Picture a patch of protein surface where greasy and polar groups sit side by side. On one helix, Glu13, Ser14, Asn17 and Phe18 follow each other closely. Leu15 and Leu41 offer oily surface nearby, and a neighbouring loop carries the acidic Glu46 and the basic Lys51. A binder here has to satisfy hydrogen-bonding groups and cover hydrophobic ones at the same time, often with neighbouring side chains. The patch belongs to a DUF5672 domain-containing protein from Paenibacillus, and the chain shown may be one domain of it.

Target sequence: MFFVNEAHRKNYESLLNFYASSLPSIEYEVACYILALPEVLKRIPEDHSIKLPFDWVHHWEDENDESTKRLSDAIFYMDDPYKHLVFAGMHMYNGEIFRLNSGLSTWNDTHFQVFIQACKIRGKL

The binder is a nanobody, a single antibody domain that reaches its target mainly through three loops, CDR1, CDR2 and CDR3. Residues in both chains are counted sequentially along the sequences shown, not by an antibody numbering scheme.

Starting nanobody: QVQLQESGGGLVQAGGSLRLSCAASGRTDDIINMGWFRQAPGKEREFVAAIPMSFRLTNYADSVKGRFTISRDNAKNTVYLQMNSLKPEDTAVYYCAATLSGEERRGYQYWGQGTQVTVSS

Predicted complex (target, then binder):
């Protein structure tokens, strides 16, 4: 299994344990793999009540009005390669729209290997 | 190996507070998560709260959200459970648990002996 470094691997093990009550689930596994990236994990808000893996990505000014949906500051200011890895992970997790061309145009070889490994997790390969 | 020692349990009236501590010793550098579980008489052990050692997300059982807070002091290798607004239903033996990196079995591999919490009405 590909990891960018030892921190990514340890974070992944920790997140799988954190979400253990939702496992086995390929959706949660791919989410944990992406969130475990050090560059992603450091951006997640210190909100101790986050329940779902990607709850931090969006916020609504009015929870009952979908038109008020906004990207959170955490994702908005994230470096583009990692932002697109998060969007790819969300797509694999819950079907949110992801533009593959945007990812491919910003990814280096390491980012691409992360994307491929996420695809392998989601596809049970 | 890792050893876990709970403290801070006791008897408290409903609406009161307690703070549990769990000190870890041994191979503490390999710990990736710590948590609290509880077991009431005649019931299965249930999850209460967890905290990863390397990032700040926390997880709580729905029954304790807003009342319990898990925290850690990495310098002391200790995690805490602050329990506020206690109810008789919180009466249980509370266990500290730890997950180490590289373990084959998922979940928590190391457990303390437990500390009794009794909430009287």
């Amino acid at each position: 299994m590909f990891f960018v470094n030892e921190a990514h691997r340890k974070n992944y093990e920790s997140l799988l344990n954190f979400y253990a009550s939702s496992l086995p689930s390929i959706e949660y596994e791919v989410a944990c793999y992406i969130l475990a990236l050090p560059e992603v994990l450091k951006r997640i808000p210190e909100d101790h009540s986050i329940k779902l893996p990607f709850d931090w990505v969006h916020h609504w000014e009015d929870e009952n009005d979908e038109s008020t949906k906004r990207l959170s500051d955490a994702i908005f200011y994230m470096d583009d390669p990692y932002k697109h890895l998060v969007f790819a992970g969300m797509h694999m997790y819950n079907g949110e729209i992801f533009r593959l061309n945007s990812g491919l145009s910003t990814w280096n070889d390491t980012h691409f290997q992360v994307f491929i490994q996420a695809c392998k997790i989601r596809g049970k390969l | 190996q890792v050893q876990l020692q709970e403290s801070g349990g006791g008897l408290v009236q409903a609406g009161g507070s307690l703070r549990l501590s769990c000190a870890a010793s041994g191979r503490t550098d390999d710990i990736i998560n710590m948590g609290w579980f509880r077991q009431a008489p005649g019931k299965e052990r249930e999850f209460v709260a967890a905290i990863p050692m390397s990032f700040r997300l926390t997880n709580y059982a729905d029954s304790v959200k807003g009342r319990f807070t898990i925290s850690r002091d990495n310098a002391k290798n200790t995690v805490y459970l602050q329990m506020n607004s206690l109810k008789p239903e919180d009466t249980a033996v509370y266990y500290c648990a730890a997950t180490l990196s590289g373990e084959e079995r998922r979940g928590y591999q190391y457990w303390g002996q437990g500390t009794q919490v009794t909430v009287s009405s």

The structures and the effects on binding are all computed, judged by a model from the predicted interface, and none is measured. Each round tries one or more substitutions on the reference, which is the best design up to that point. The reference begins as the starting nanobody.

Q: Three binder residues change together: p.Asn33Tyr in CDR1, p.Thr58Met in CDR2 and p.Gly107Tyr in CDR3. How does the trio fare?

A: The trio is less likely to bind, by the model, so the reference stays as it is. In the reference, the Asn33 side chain hydrogen-bonds to the side chains of target Ser14 and Asn17 and to the backbone of Ser14, and it packs against both residues. Thr58 only grazes target Phe18 and His48, while the backbone of Gly107 hydrogen-bonds to Asn17. The model cannot place the new side chains with confidence. All three are larger than the ones they replace, which may be hard to accommodate, but the round cannot say which one does the harm.

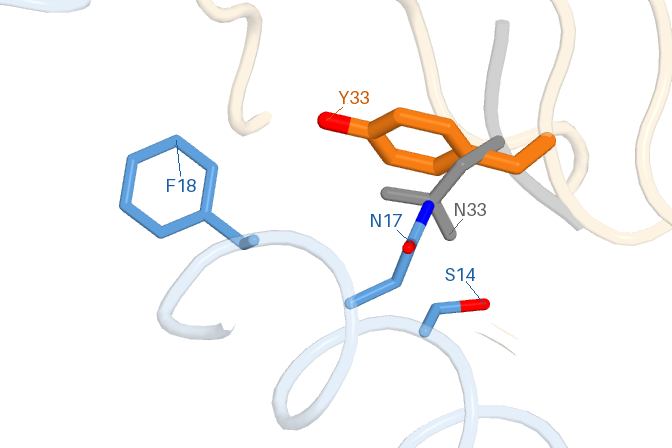
Close-up of p.Asn33Tyr, with the old side chain in gray, the new one in orange, and target residues Ser14, Asn17 and Phe18 in blue. Each close-up shows one of several predicted models, with close polar atoms joined by dashes; the text goes by what most predictions agree on, which may be fewer bonds.

Q: Now Gly107, in CDR3, changes alone: p.Gly107Glu. What does a long acidic side chain do there?

A: It is predicted to be tolerated, with binding about the same, and the reference does not change. The backbone hydrogen bond from residue 107 to target Asn17 disappears, and Glu107 makes only slight contact with that same residue. The lost bond apparently matters little to the prediction, though the contacts alone do not show why.

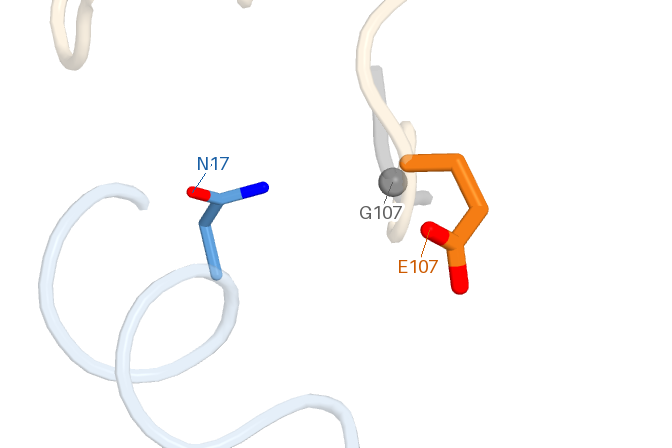
Close-up of p.Gly107Glu beside target Asn17.

Q: Thr99, also in CDR3, becomes valine: p.Thr99Val. What is the effect of trading a hydroxyl for a methyl group?

A: This substitution is predicted to be advantageous, and it is carried forward, so the reference now has Val99. Thr99 both hydrogen-bonds to and packs against target Asn17, whereas Val99 only packs. The backbone hydrogen bond from Gly107 to Asn17 goes as well. A count of hydrogen bonds would therefore point the other way. Valine is close to threonine in size but less polar, so it may lose less by being buried, though the contacts do not prove it.

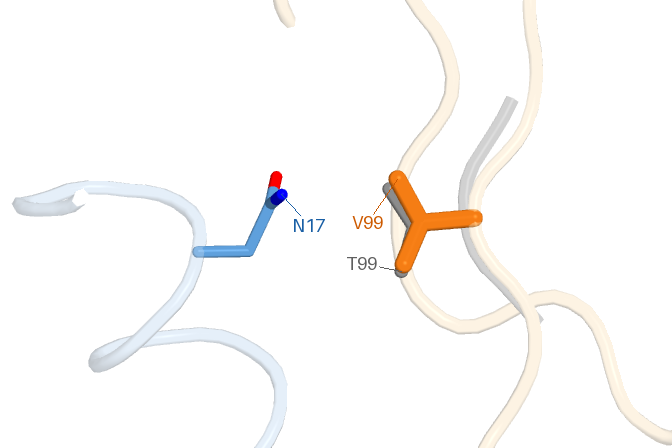
Close-up of p.Thr99Val beside target Asn17.

Q: In CDR2, Met53 becomes the much larger, aromatic tryptophan: p.Met53Trp. Does the extra surface count?

A: Hardly at all: predicted binding is about the same, and the reference stays put. Neither Met53 nor Trp53 has a steady contact with the target. Added bulk probably has little to offer where it meets no partner.

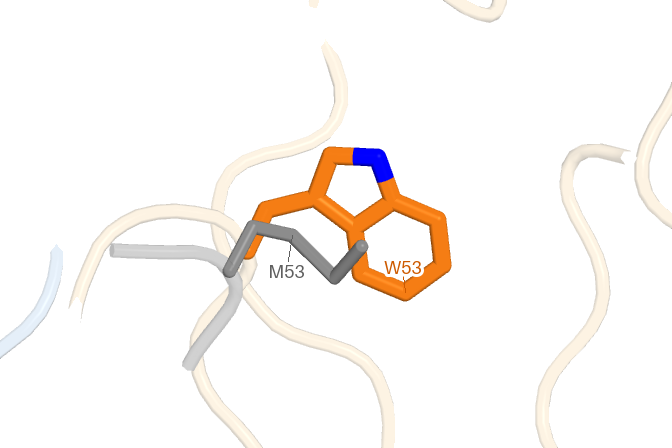
Close-up of p.Met53Trp, with no target residue close enough to be drawn.

Q: Another trio follows: p.Asn33Lys in CDR1, p.Pro52Asp in CDR2 and p.Glu104Ile in CDR3. What happens when these charges shift together?

A: The combination is predicted to be severely damaging, and none of it is kept. Asn33 has its hydrogen bonds and packing with target Ser14 and Asn17 to lose. Pro52 makes only slight contact with Ser14. Glu104 packs against target Glu13 and Leu16, but its negative charge lies close to that of Glu13. Isoleucine would remove this clash of like charges, yet any such relief does not rescue the trio. None of the three new side chains is placed with confidence, and their separate effects cannot be told apart.

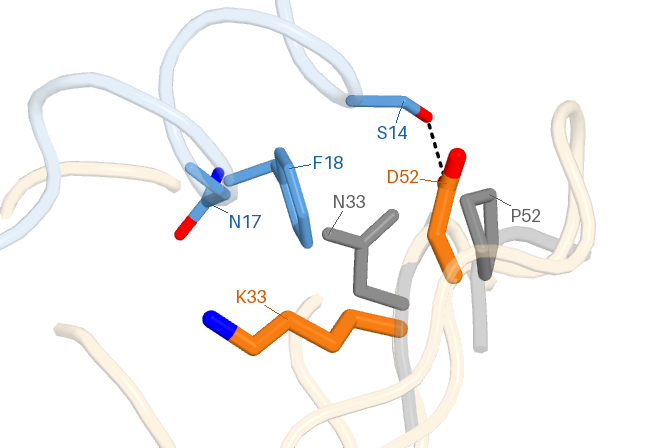
Close-up of p.Asn33Lys and p.Pro52Asp, with target residues Ser14, Asn17 and Phe18.

Q: Arg56, in CDR2, gives way to a neutral, greasy residue: p.Arg56Leu. Can leucine stand in for arginine?

A: Not in this setting: the design is less likely to bind, by the model, and Arg56 remains in the reference. Arg56 packs against target Glu46 and forms a salt bridge with it. Leu56 keeps the packing but, being uncharged, cannot keep the salt bridge, which may be part of the cost. Ser54 of the binder also loses its hydrogen bond to target Asn11.

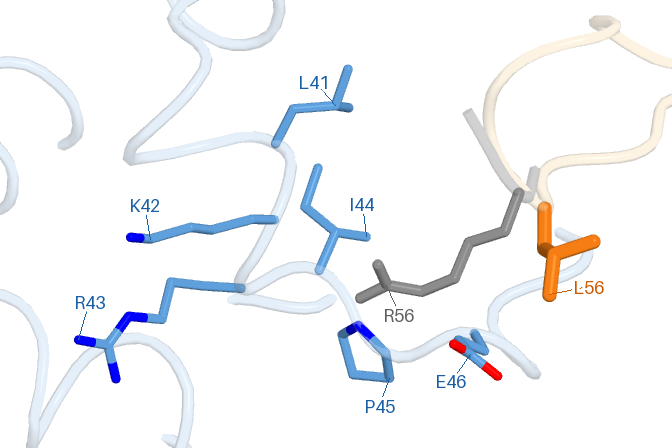
Close-up of p.Arg56Leu, with target residues Leu41, Lys42, Arg43, Ile44, Pro45 and Glu46.

Q: This round joins p.Arg56Val in CDR2 with p.Glu103Asp and p.Arg105Asp in CDR3. How does this set compare?

A: The set is predicted to be damaging, and the reference is unchanged. Val56 still packs against target Glu46 but without the salt bridge. Arg105 has a salt bridge with target Glu29, and Asp105, with the opposite charge, has no steady contact at all. Residue 103 touches nothing steadily before or after. Val99 also loses its packing on target Asn17. The loss of two salt bridges plausibly contributes, but the round does not divide the blame.

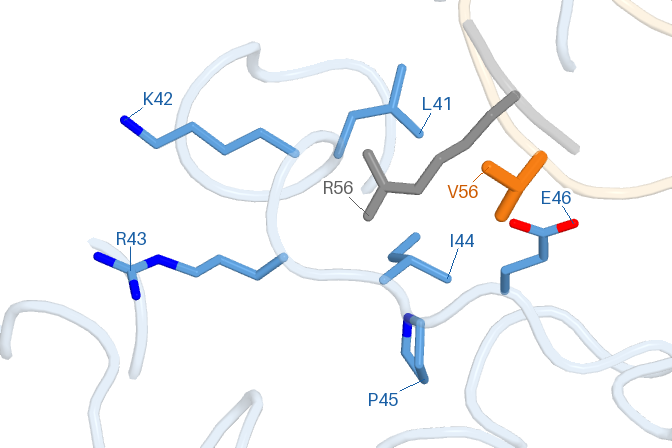
Close-up of p.Arg56Val, with target residues Leu41, Lys42, Arg43, Ile44, Pro45 and Glu46.

Q: Ser54, in CDR2, becomes proline: p.Ser54Pro. Is packing a fair exchange for polarity here?

A: The model says no. Binding is predicted to be weaker, and Ser54 stays. Ser54 hydrogen-bonds to target Asn11. Pro54 instead packs against Asn11 and Ser14, since its side chain has no group that can hydrogen-bond. Nearby, binder Asn33 loses both its hydrogen bond to the Ser14 side chain and its packing there, so the new contact seems to come at a neighbour's expense.

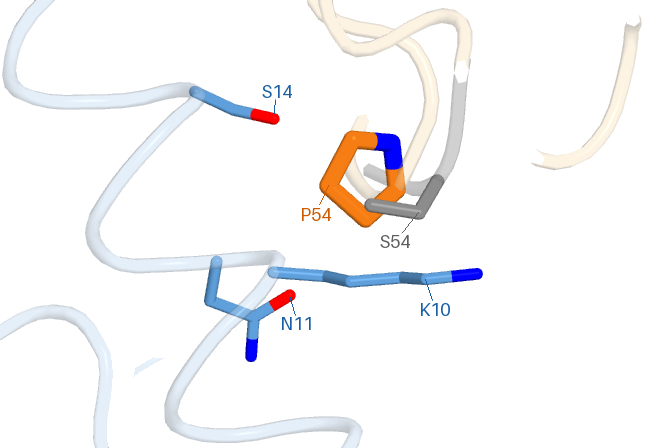
Close-up of p.Ser54Pro, with target residues Lys10, Asn11 and Ser14.

Q: Asn33 in CDR1 is cut back, on its own, to a single methyl group: p.Asn33Ala. How much rides on that side chain?

A: A great deal, by the model: this substitution alone makes the design far less likely to bind, and asparagine is retained. The reference side chain hydrogen-bonds to target Ser14 and Asn17 and packs against both. Alanine cannot form side-chain hydrogen bonds, which is a likely reason for the drop, and its place at the interface is not modelled with confidence.

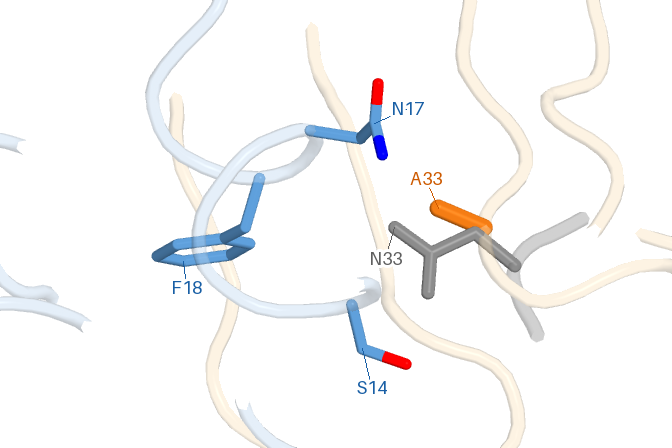
Close-up of p.Asn33Ala, with target residues Ser14, Asn17 and Phe18.

Q: Pro52, in CDR2, takes on a negative charge: p.Pro52Glu. What does the model make of it?

A: It is predicted to be strongly damaging, and the reference keeps its proline. The size of the effect is surprising, because Pro52 makes only slight contact with target Ser14. Glu52 has no reliable placement, so the contacts do not explain the result.

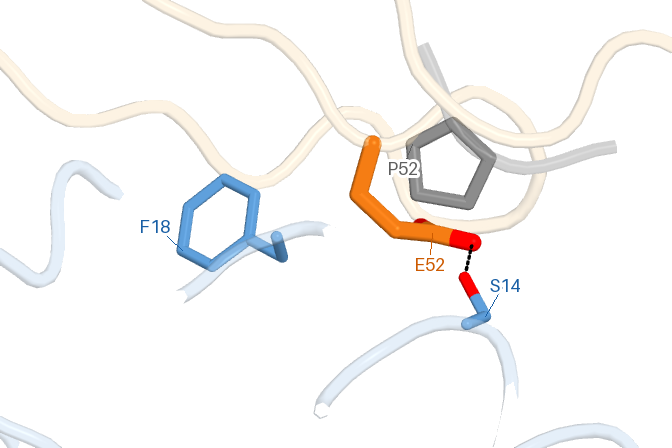
Close-up of p.Pro52Glu, with target residues Ser14 and Phe18.

Q: Asn33 in CDR1 now receives a large aromatic ring: p.Asn33Trp. Does surface area make up for lost polarity?

A: Far from it. The design is much less likely to bind, by the model, and the reference holds. The compact asparagine bonds to and packs against target Ser14 and Asn17. Tryptophan is much bigger and has no amide, so it probably cannot take over that role. Its position is again uncertain.

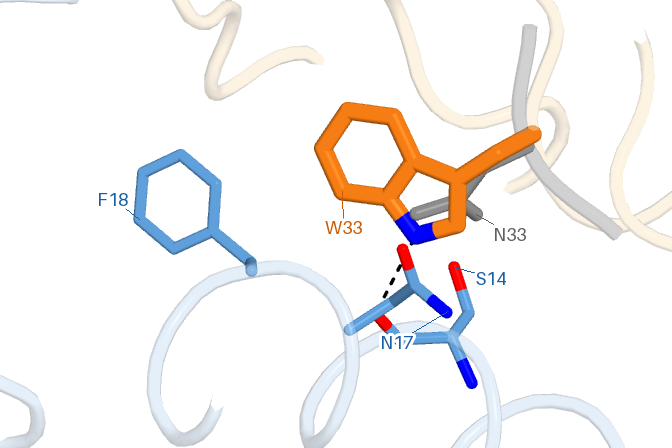
Close-up of p.Asn33Trp, with target residues Ser14, Asn17 and Phe18.

Q: Three substitutions arrive together: p.Arg56Val in CDR2, with p.Arg105Asp and p.Gly107Glu in CDR3. Where does this mix lead?

A: It is more likely to bind, by the model, and all three join Val99 in the reference. Val56 packs against target Glu46 without a salt bridge. Asp105 gives up the salt bridge with Glu29, but packs against target Glu13 and Leu16 while its backbone hydrogen-bonds to Asn17. Glu107 grazes Asn17. Elsewhere, Thr58 gains a hydrogen bond to target His48 and Arg106 gains packing on Leu23, while Asn33 loses its bond to the Ser14 backbone. The new contacts may outweigh the lost ones. The earlier set that shared Val56 and Asp105 did worse, but it had Asp103 and lacked Glu107, so the credit cannot be assigned.

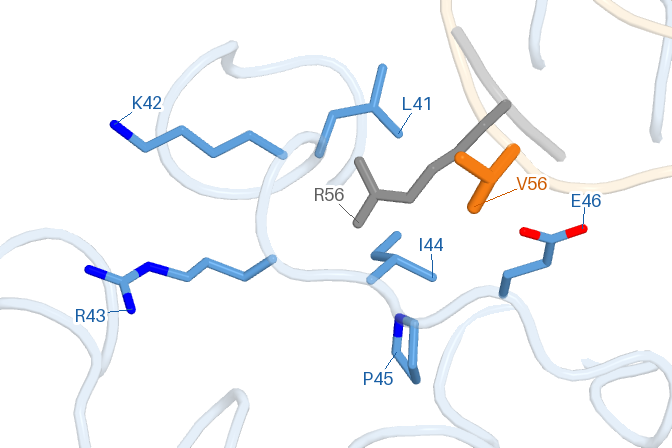
Close-up of p.Arg56Val, with target residues Leu41, Lys42, Arg43, Ile44, Pro45 and Glu46.

Q: Asn33, in CDR1, is replaced by its closest chemical relative, one carbon longer: p.Asn33Gln. Is the amide enough?

A: It is not, by the model, which predicts a severe loss, so Asn33 stays. In the current reference it hydrogen-bonds to the side chains of target Ser14 and Asn17 and packs against both. Glutamine has the same amide, so the extra length is the likely difficulty. Once more, the new side chain has no dependable placement.

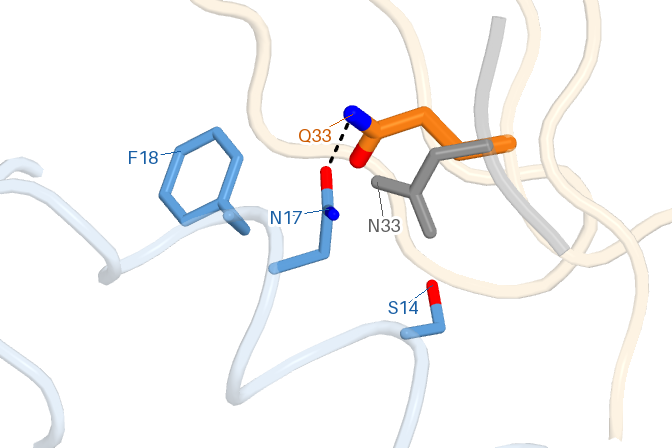
Close-up of p.Asn33Gln, with target residues Ser14, Asn17 and Phe18.

Q: Here p.Phe55Ile in CDR2 is combined with p.Ser101Gly and p.Arg106Thr in CDR3. What do three smaller side chains do?

A: Together they are predicted to be heavily damaging, and the reference is left alone. Phe55 packs against target Ser14, Leu15, Phe18 and Leu41. Ser101 hydrogen-bonds to Arg9 and Glu13 and packs against Lys10. Arg106 packs against Leu23 and forms a salt bridge with Glu29. None of the replacements is confidently placed. Smaller side chains probably cover less of the target, but the share of each remains unknown.

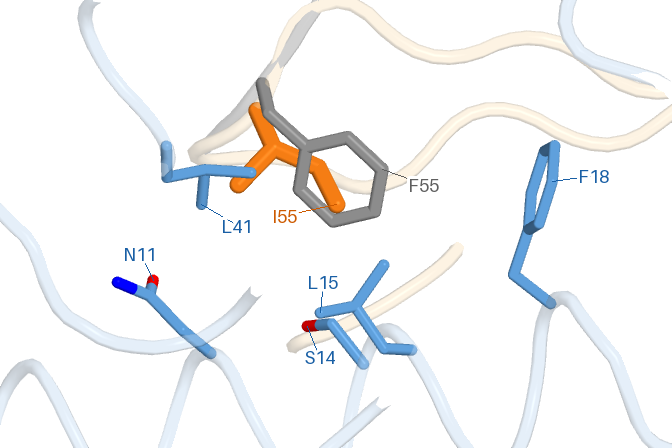
Close-up of p.Phe55Ile, with target residues Asn11, Ser14, Leu15, Phe18 and Leu41.

Q: The next set is p.Asp29Gln in CDR1 with p.Glu107Arg and p.Tyr108Asn in CDR3. How is it received?

A: It is less likely to bind, by the model, and is not adopted. Residue 29 makes the same slight contact with target Lys10 either way. Arg107 loses the faint touch that Glu107 has on Asn17. Tyr108 hydrogen-bonds to and packs against Asn17, while Asn108 has no steady contact, perhaps because it is smaller. Arg106 also loses its packing on Leu23. The loss at 108 is the most visible, but the round does not isolate it.

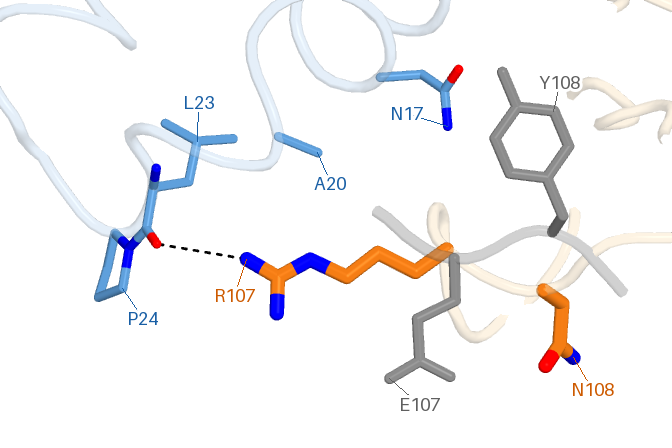
Close-up of p.Glu107Arg and p.Tyr108Asn, with target residues Asn17, Ala20, Leu23 and Pro24.

Q: Ser101, in CDR3, becomes glutamate: p.Ser101Glu. Does a negative charge suit this spot, with target Arg9 and Lys10 close by?

A: The prediction is strongly unfavourable, and serine remains. Ser101 hydrogen-bonds to both Arg9 and Glu13 and packs against Lys10. Glutamate might be expected to like the two basic residues, but it would also bring its charge towards the acidic Glu13, which may be part of the trouble. The model gives it no confident position.

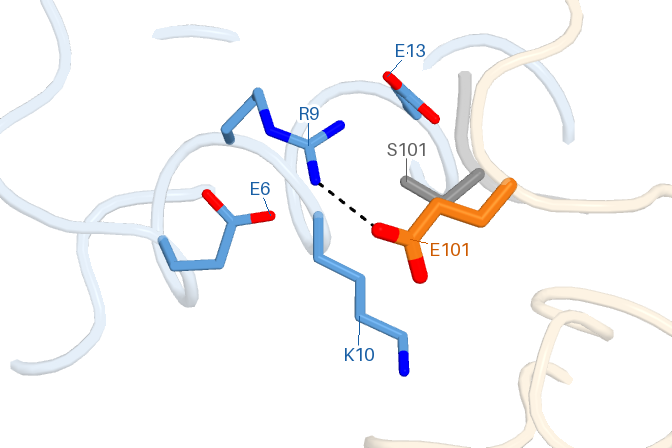
Close-up of p.Ser101Glu, with target residues Glu6, Arg9, Lys10 and Glu13.

Q: Asn33, in CDR1, is exchanged for an acid: p.Asn33Glu. Can a carboxylate do the amide's work?

A: The model predicts a large loss of binding, and the reference is untouched. The bonds and packing of Asn33 with target Ser14 and Asn17 are not reliably replaced. Glutamate is both longer than asparagine and charged, and either difference could be responsible.

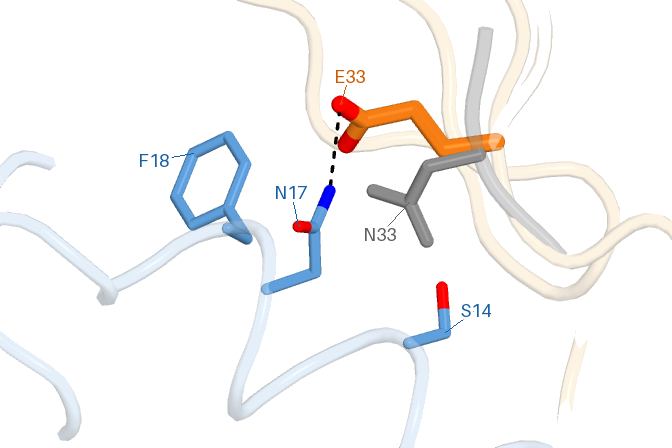
Close-up of p.Asn33Glu, with target residues Ser14, Asn17 and Phe18.

Q: Arg106, in CDR3, loses its charge and becomes leucine: p.Arg106Leu. What follows?

A: This substitution is predicted to be advantageous, and Leu106 enters the reference. Arg106 packs against target Leu23 and forms a salt bridge with Glu29. Leu106 gives up both, packing instead against Glu13 and Leu16, while its backbone hydrogen-bonds to Asn17. Thr58 loses its bond to His48. A nonpolar side chain is a natural match for Leu16, which may help to explain the gain.

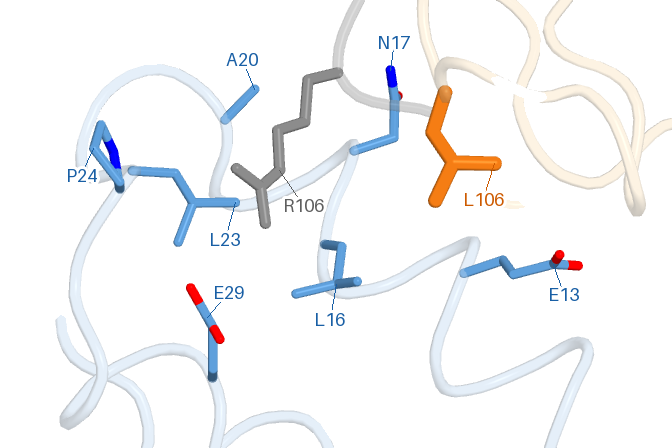
Close-up of p.Arg106Leu, with target residues Glu13, Leu16, Asn17, Ala20, Leu23, Pro24 and Glu29.

That reference is the best design overall. It differs from the starting nanobody by p.Arg56Val, p.Thr99Val, p.Arg105Asp, p.Arg106Leu and p.Gly107Glu, and is far more likely to bind, by the model, although its predicted interface earns only moderate confidence.

Best design: QVQLQESGGGLVQAGGSLRLSCAASGRTDDIINMGWFRQAPGKEREFVAAIPMSFVLTNYADSVKGRFTISRDNAKNTVYLQMNSLKPEDTAVYYCAAVLSGEEDLEYQYWGQGTQVTVSS

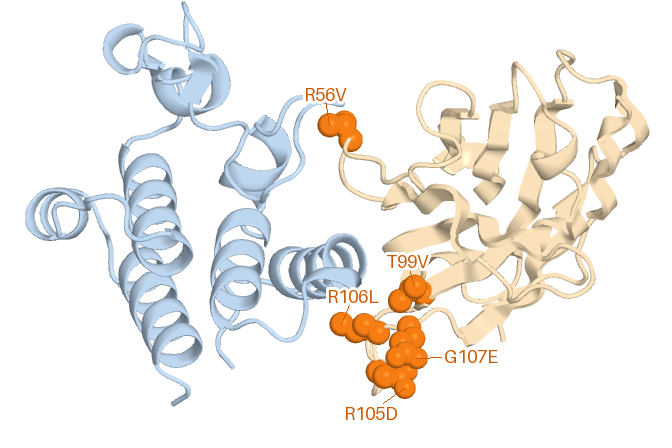
The whole final complex, with the target in pale blue, the binder in pale orange, and the side chains that differ from the start as orange spheres.

What, then, does this target want from a binder? The predictions favor a small, exact amide at position 33, facing target Ser14 and Asn17. Alanine, glutamine, glutamate and tryptophan each fail badly there alone, and tyrosine and lysine appear only in losing combinations. They also favor keeping Pro52, since glutamate alone is strongly damaging, although the contacts do not say why. Small polar serines suit positions 54 and 101, near Asn11 and near Arg9 and Glu13: proline at 54 and glutamate at 101 each do harm alone.

Nonpolar side chains look useful in two CDR3 positions, with valine at 99 against Asn17 and leucine at 106 against Glu13 and Leu16. Each improves the prediction alone, even though polar contacts are lost. Phe55, over Leu15, Phe18 and Leu41, and Tyr108, against Asn17, look worth keeping for their broad aromatic surfaces, but they are tested only in company.

Other positions call for more caution. At 56, leucine alone is worse than arginine, while valine appears in one losing set and one winning set, so its value may depend on its partners. The same holds for aspartate at 105. Glutamate at 107 is neutral alone and part of a winning set, and position 53 seems to matter little. The predictions advise against lengthening or charging the tight contacts around Ser14, and against judging a substitution by its count of hydrogen bonds or salt bridges alone.